# A two-helix minibinder against a MarR-type protein

The target was an HTH MarR-type domain-containing protein from Actinomycetes: MTNPTETELDFVDEVAVFFADEGMPLISGRVIGWLLISDPPEQSAADLARVLEVSRSSISSSAKLLTPSGLVESVRKRGQRQEYLRIGADGWSRMLANRYAKTTAFRQIVERGLSVLGESSTGRRDRLENVAELYAFLEVELPAMWDRWGQWQASRRP

The starting binder had 65 residues: MRLREVVRRFTRRYDALREEYEELVERGEISPDDADFALWKANKAFNKAVRRFVRRERRERRRRR

Folding the sequences together gives this model.
Amino acid sequence: MTNPTETELDFVDEVAVFFADEGMPLISGRVIGWLLISDPPEQSAADLARVLEVSRSSISSSAKLLTPSGLVESVRKRGQRQEYLRIGADGWSRMLANRYAKTTAFRQIVERGLSVLGESSTGRRDRLENVAELYAFLEVELPAMWDRWGQWQASRRP
Amino acid sequence: MRLREVVRRFTRRYDALREEYEELVERGEISPDDADFALWKANKAFNKAVRRFVRRERRERRRRR
């Protein structure tokens, strides 16, 4: 188990600032930043608390924030209580895919809005119709794009 | 002051607030929803402060170059 260098911590902090612009707590971005470069790739809550100089409670809260997106995964070894965190194998792709997973739900809201307006409100429908068209396009294209990414990765791995 | 020190400072302050609110919720003194809202507000304030620091640091680096 190795202490981070000054330049490694600078990288960790750049990652934290990046995600903070998207609303993430700084500690959670620092967790991501360290997990991207840590050795071993998986880190216990105790390791993260030590390296990042925070409480284990804050690491636990970060895990709850980060694991639903798929970016970070929690693993436990058989017969052990200690939980480890790591960047998932396709964690970045999964995080991005989960960010866009709500397109169907929002399209359904848009469709209800069009129903509320009815056909006699032609001028008021344009903005919703434009959104509906975009989301219909994305529902076709995003899965295809993620499939192409998967094929790209498979072609690069033995 | 370096970016790392600013990030560490606000990380430590957020960590302290989280521990305080978790204790208050455990004692029943505030609701979990109220604690979550307070932490969300603190997060927004801290992220804004860091953003200000980054912008200031970029201006100062340009002047020195």

The binder's first helix ran from an acidic patch on the target (E6, D10, D13), past I27 and R30, to E53, V54 and the serines S55, S57, S58 and S61. Its second helix lay against target A20, the G23–M24–P25 loop and L26. All structures were predicted, and every verdict on binding was computed from them, not measured.

## 1. Positions 7 and 15

V7→T/D15→K was predicted to be very harmful. Binder V7 had rested against target D13 and R30, while D15 hydrogen-bonded to target S55 and S58. Lysine cannot accept those bonds, a plausible cause, but the mutant could not be placed reliably on the target.

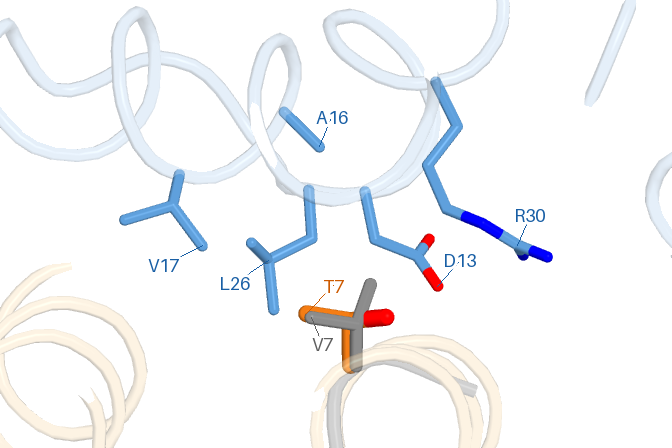
V7→T near target D13, L26 and R30, with the old side chain gray, the new one orange and target residues blue. The close-ups each come from a single predicted structure, whose polar contacts are dashed; the text goes by what most predictions agree on, which may be fewer bonds.

## 2. Positions 43 and 47

N43→K/N47→H came out far behind the starting design in the prediction. The binder's asparagines had hydrogen-bonded to the target backbone, N43 at G23 and N47 at A20 and M24. Larger side chains may not fit so close to the main chain, although no dependable complex emerged to show it.

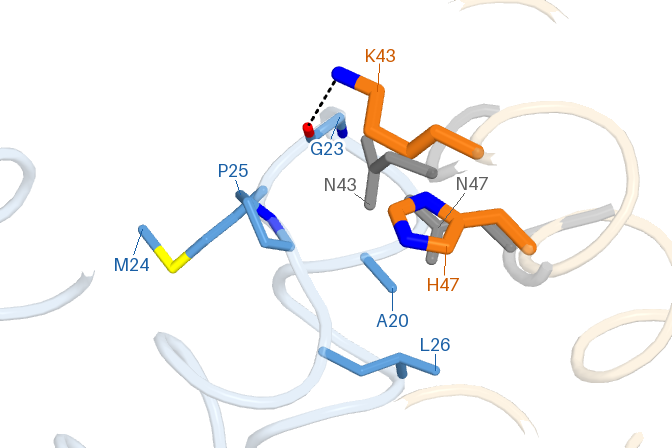
N43→K/N47→H beside target A20, G23, M24 and P25.

## 3. Positions 14 and 15

The prediction marked Y14→M/D15→E as harmful. Binder Y14 had leaned on target P25. Glutamate kept D15's charge but added length, perhaps overshooting the target serines. The binding mode was uncertain, and either mutation could have been responsible.

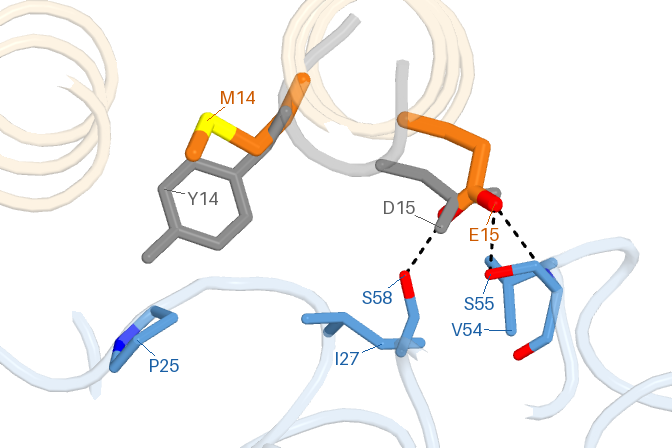
Y14→M/D15→E with target P25, V54, S55 and S58.

## 4. Positions 46 and 51

F46→V/R51→L was predicted to be helpful and became the best design so far. Binder V46 met target L26, where phenylalanine had made no lasting contact. L51 settled against target A20 and D21, whereas arginine had only grazed D21.

Binder V7 and T11 also reached target L26, and binder V54 reached target V17. Closer nonpolar packing probably outweighed the losses, which included binder Y14's contact with target P25 and E19's hydrogen bond to target S55.

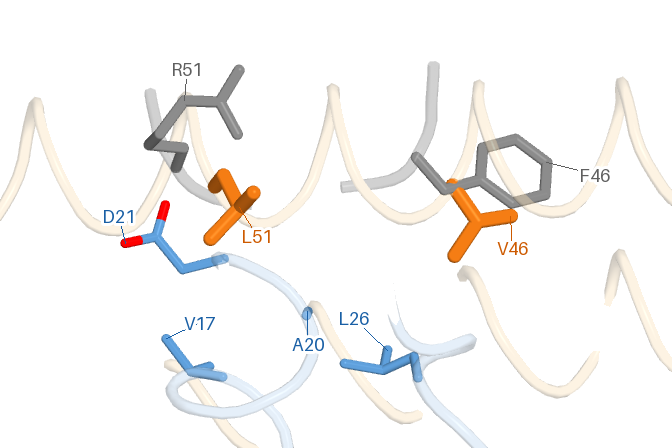
F46→V/R51→L facing target A20, D21 and L26.

## 5. Positions 18 and 52

R18→K/R52→E came out ahead in the prediction, and both mutations were kept. Like arginine, binder K18 lay along target S57 and S58 and hydrogen-bonded to S61. Position 52 had no stable partner before or after, so the contacts did not explain the gain.

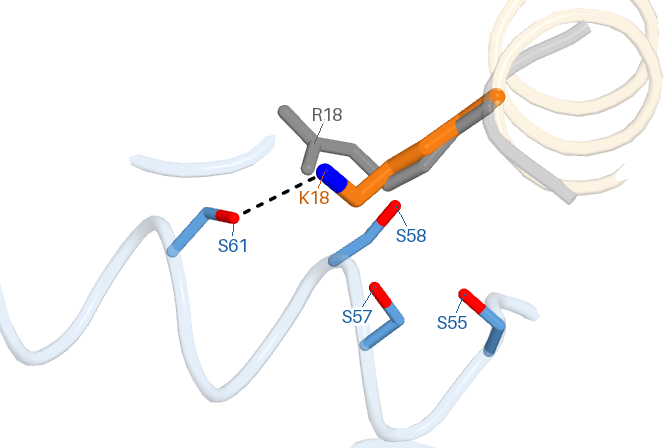
R18→K alongside target S57, S58 and S61.

## 6. Positions 4 and 50

With R4→Y/V50→P, the predicted harm was large. Binder Y4 still touched target L9, but an ordinary hydrogen bond replaced the salt bridge to target E6. P50 contacted target L26 while binder V46 lost hold of it. Both the missing charge and a proline within the second helix were likely liabilities.

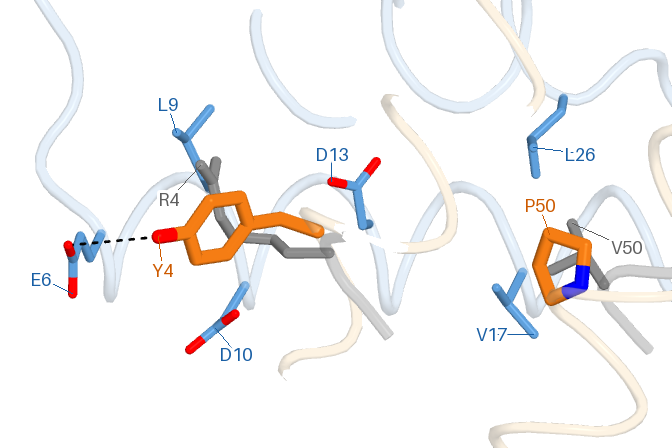
R4→Y/V50→P with target E6, L9, V17 and L26.

## 7. Positions 7 and 51

V7→Y/L51→N fell far behind in the prediction, with no trustworthy placement. Binder V7 had nestled among target D13, L26 and R30, where tyrosine may be too bulky. Asparagine also removed the nonpolar side chain that binder L51 had laid against target D21.

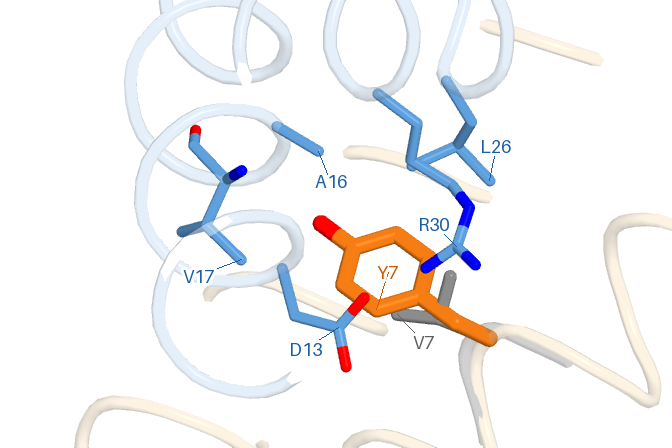
V7→Y amid target D13, L26 and R30.

## 8. Positions 18 and 47

K18→S/N47→I was predicted to be strongly harmful. Binder S18 only brushed target S58 and lost the bond to S61, presumably for lack of reach. Binder I47 touched target A20 and G23, but its hydrocarbon side chain could not replace asparagine's hydrogen bonds to the backbone of M24 and L26. Binder V7 also slipped off target L26 and R30.

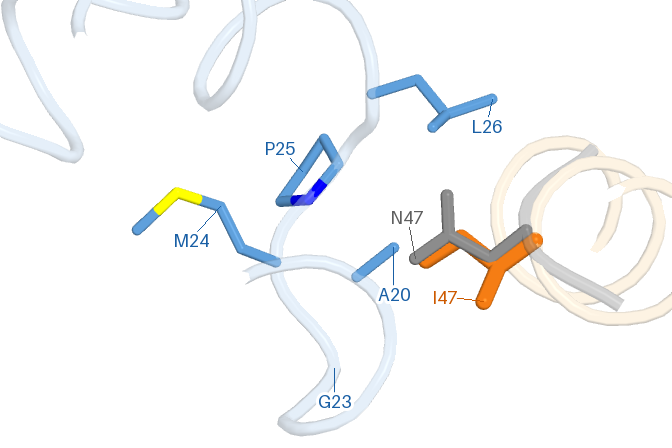
N47→I next to target A20, G23, M24 and L26.

## 9. Positions 8 and 22

R8→Q/E22→Q came out behind in the prediction. Binder Q22 preserved the hydrogen bond to target S57, but Q8 scarcely reached target E53, which arginine had held in a salt bridge. That lost charge pair was the likelier cause.

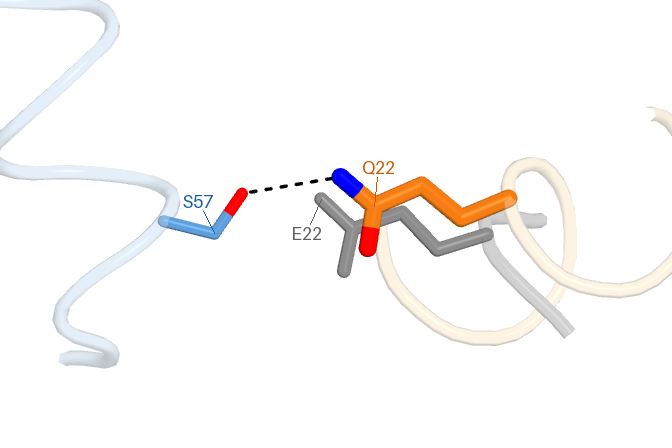
E22→Q beside target S57.

## 10. Positions 10 and 44

F10→L/K44→M was predicted to be helpful and replaced the best design so far. Binder position 10 stayed off the target, and M44 added only a glancing touch on target G23 and P25. Binder L3 and T11 actually lost contact with target V17 and L26, respectively, so the interface offered no clear explanation.

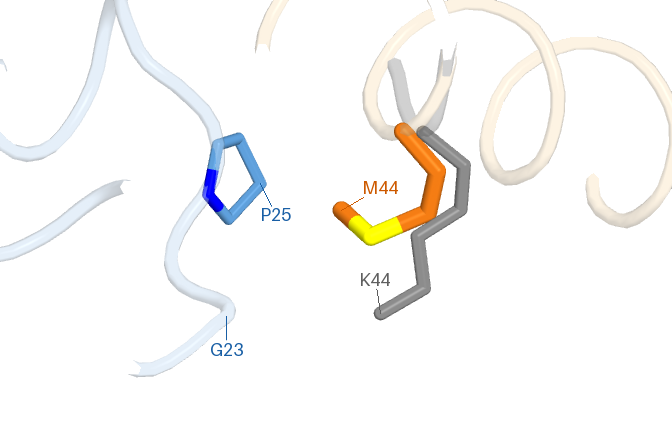
K44→M near target G23 and P25.

## 11. Positions 22 and 48

In the prediction, E22→D/K48→R was harmless but no improvement, so it was not kept. The shorter acid still hydrogen-bonded to target S57, and binder K18 gained a bond to the same serine. Neither basic residue at binder position 48 engaged the target.

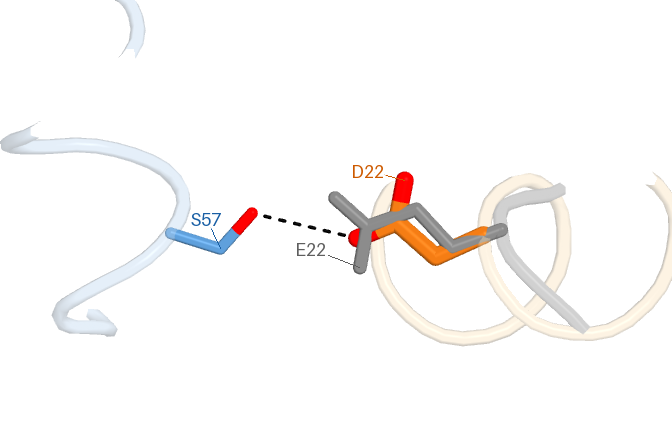
E22→D beside target S57.

## 12. Positions 19 and 41

E19→H/K41→E came out about level in the prediction and was set aside. Neither binder position had a persistent target contact before or after, which probably explains why even a charge reversal mattered little.

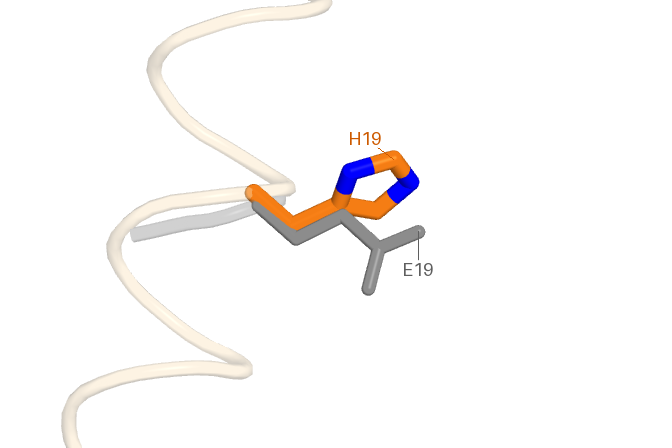
E19→H, with no target residue close enough to draw.

## 13. Positions 18 and 50

K18→Q/V50→L was predicted to be very harmful. The shorter, neutral binder Q18 only skimmed target S57, S58 and S61. Binder L50 contacted target V17 instead of L26, and N47 lost its bond to the target's L26 backbone, suggesting that the extra bulk had shifted the second helix.

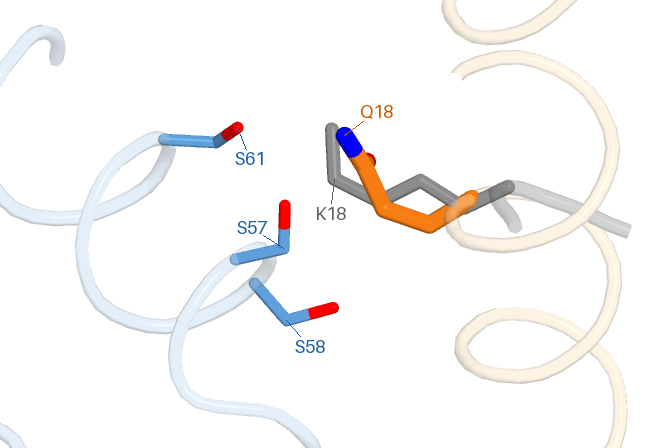
K18→Q opposite target S57, S58 and S61.

## 14. Positions 7 and 11

The prediction rated V7→I/T11→S harmless, without any gain, and it was not adopted. Binder I7 kept target L26 and R30 and added D13, while binder R4 gained a salt bridge to D13. Binder S11 and Y14 both lost contact with target I27. These gains and losses may have cancelled.

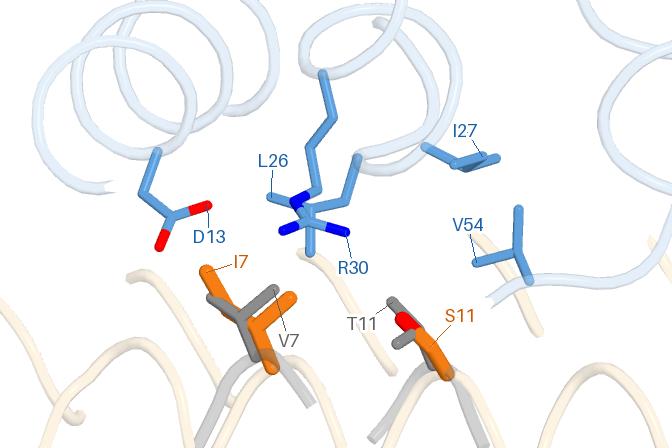
V7→I/T11→S with target D13, L26, I27 and R30.

## 15. Positions 18 and 51

K18→R/L51→R, which restored two starting residues, came out far behind in the prediction. Binder R18 kept its bond to target S61 but left S57, and R51 hardly reached target A20 and D21. Binder R8 lost its salt bridge to target E53, N47 its bond to target L26, and binder V54 its contact with target V17. Both helices seemed to have been disturbed.

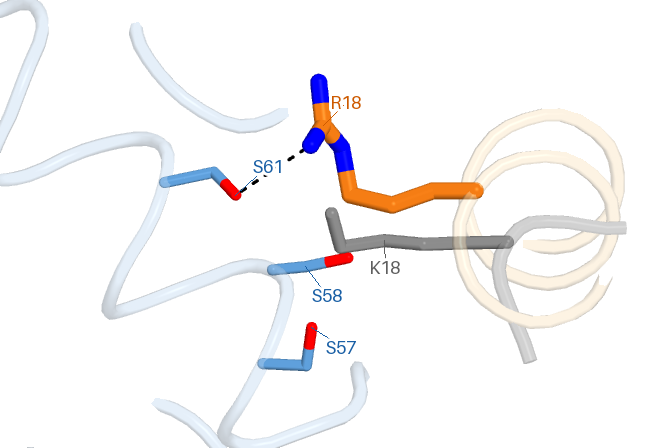
K18→R opposite target S57, S58 and S61.

## 16. Positions 3 and 51

L3→Q/L51→Q was predicted to be strongly harmful. Binder Q3 touched target V17, and Q51 bonded to that residue's backbone while staying against D21. However, binder N47 and V54 again lost target L26 and V17, and binder R55 lost its salt bridge to target D21. Leucine at 51 may have seated the second helix better than a polar residue could.

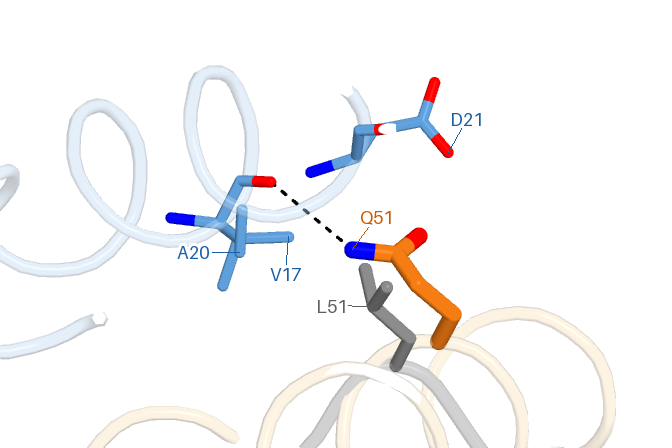
L51→Q with target V17, A20 and D21.

## What the predictions favor

The best design overall was mutant 10, carrying F10→L/R18→K/K44→M/F46→V/R51→L/R52→E. It came out far ahead of the start in the prediction, with a confidently modelled interface.

Its sequence was: MRLREVVRRLTRRYDALKEEYEELVERGEISPDDADFALWKANMAVNKAVLEFVRRERRERRRRR

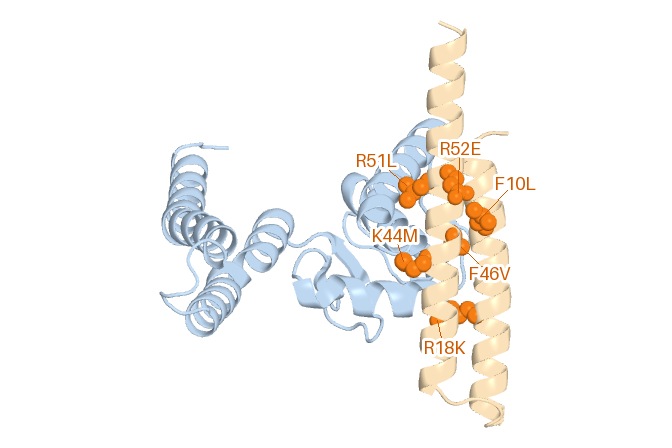
The final complex, with the target pale blue, the binder pale orange and side chains that differ from the start as orange spheres.

Mutations always came in pairs, so preferences at single positions are inferences. The predictions favored compact aliphatic residues around target L26: binder V7 (or isoleucine), V46 and V50. Beside them, binder L51 covered target D21 and binder V54 met target V17. Every mutant that put a polar residue in place of L51 fell far behind.

Around this center, the favored design matched the target's polar groups. Binder N47 bonded to the backbone of target M24 and L26, and N43 lay against target P25. Binder D15 engaged target S55 and S58, the long K18 reached target S61, and either acid at 22 served target S57. Binder R2 and R4 paired with the target's E6/D10 patch, R8 with target E53, and R55 with target D21.

The changes to avoid, on these predictions, were replacing D15, N43 or N47, neutralizing R4 or R8, shortening K18, putting threonine or tyrosine at 7, and putting proline or leucine at 50. Binder positions 19, 41 and 48, clear of the target, appeared tolerant of change.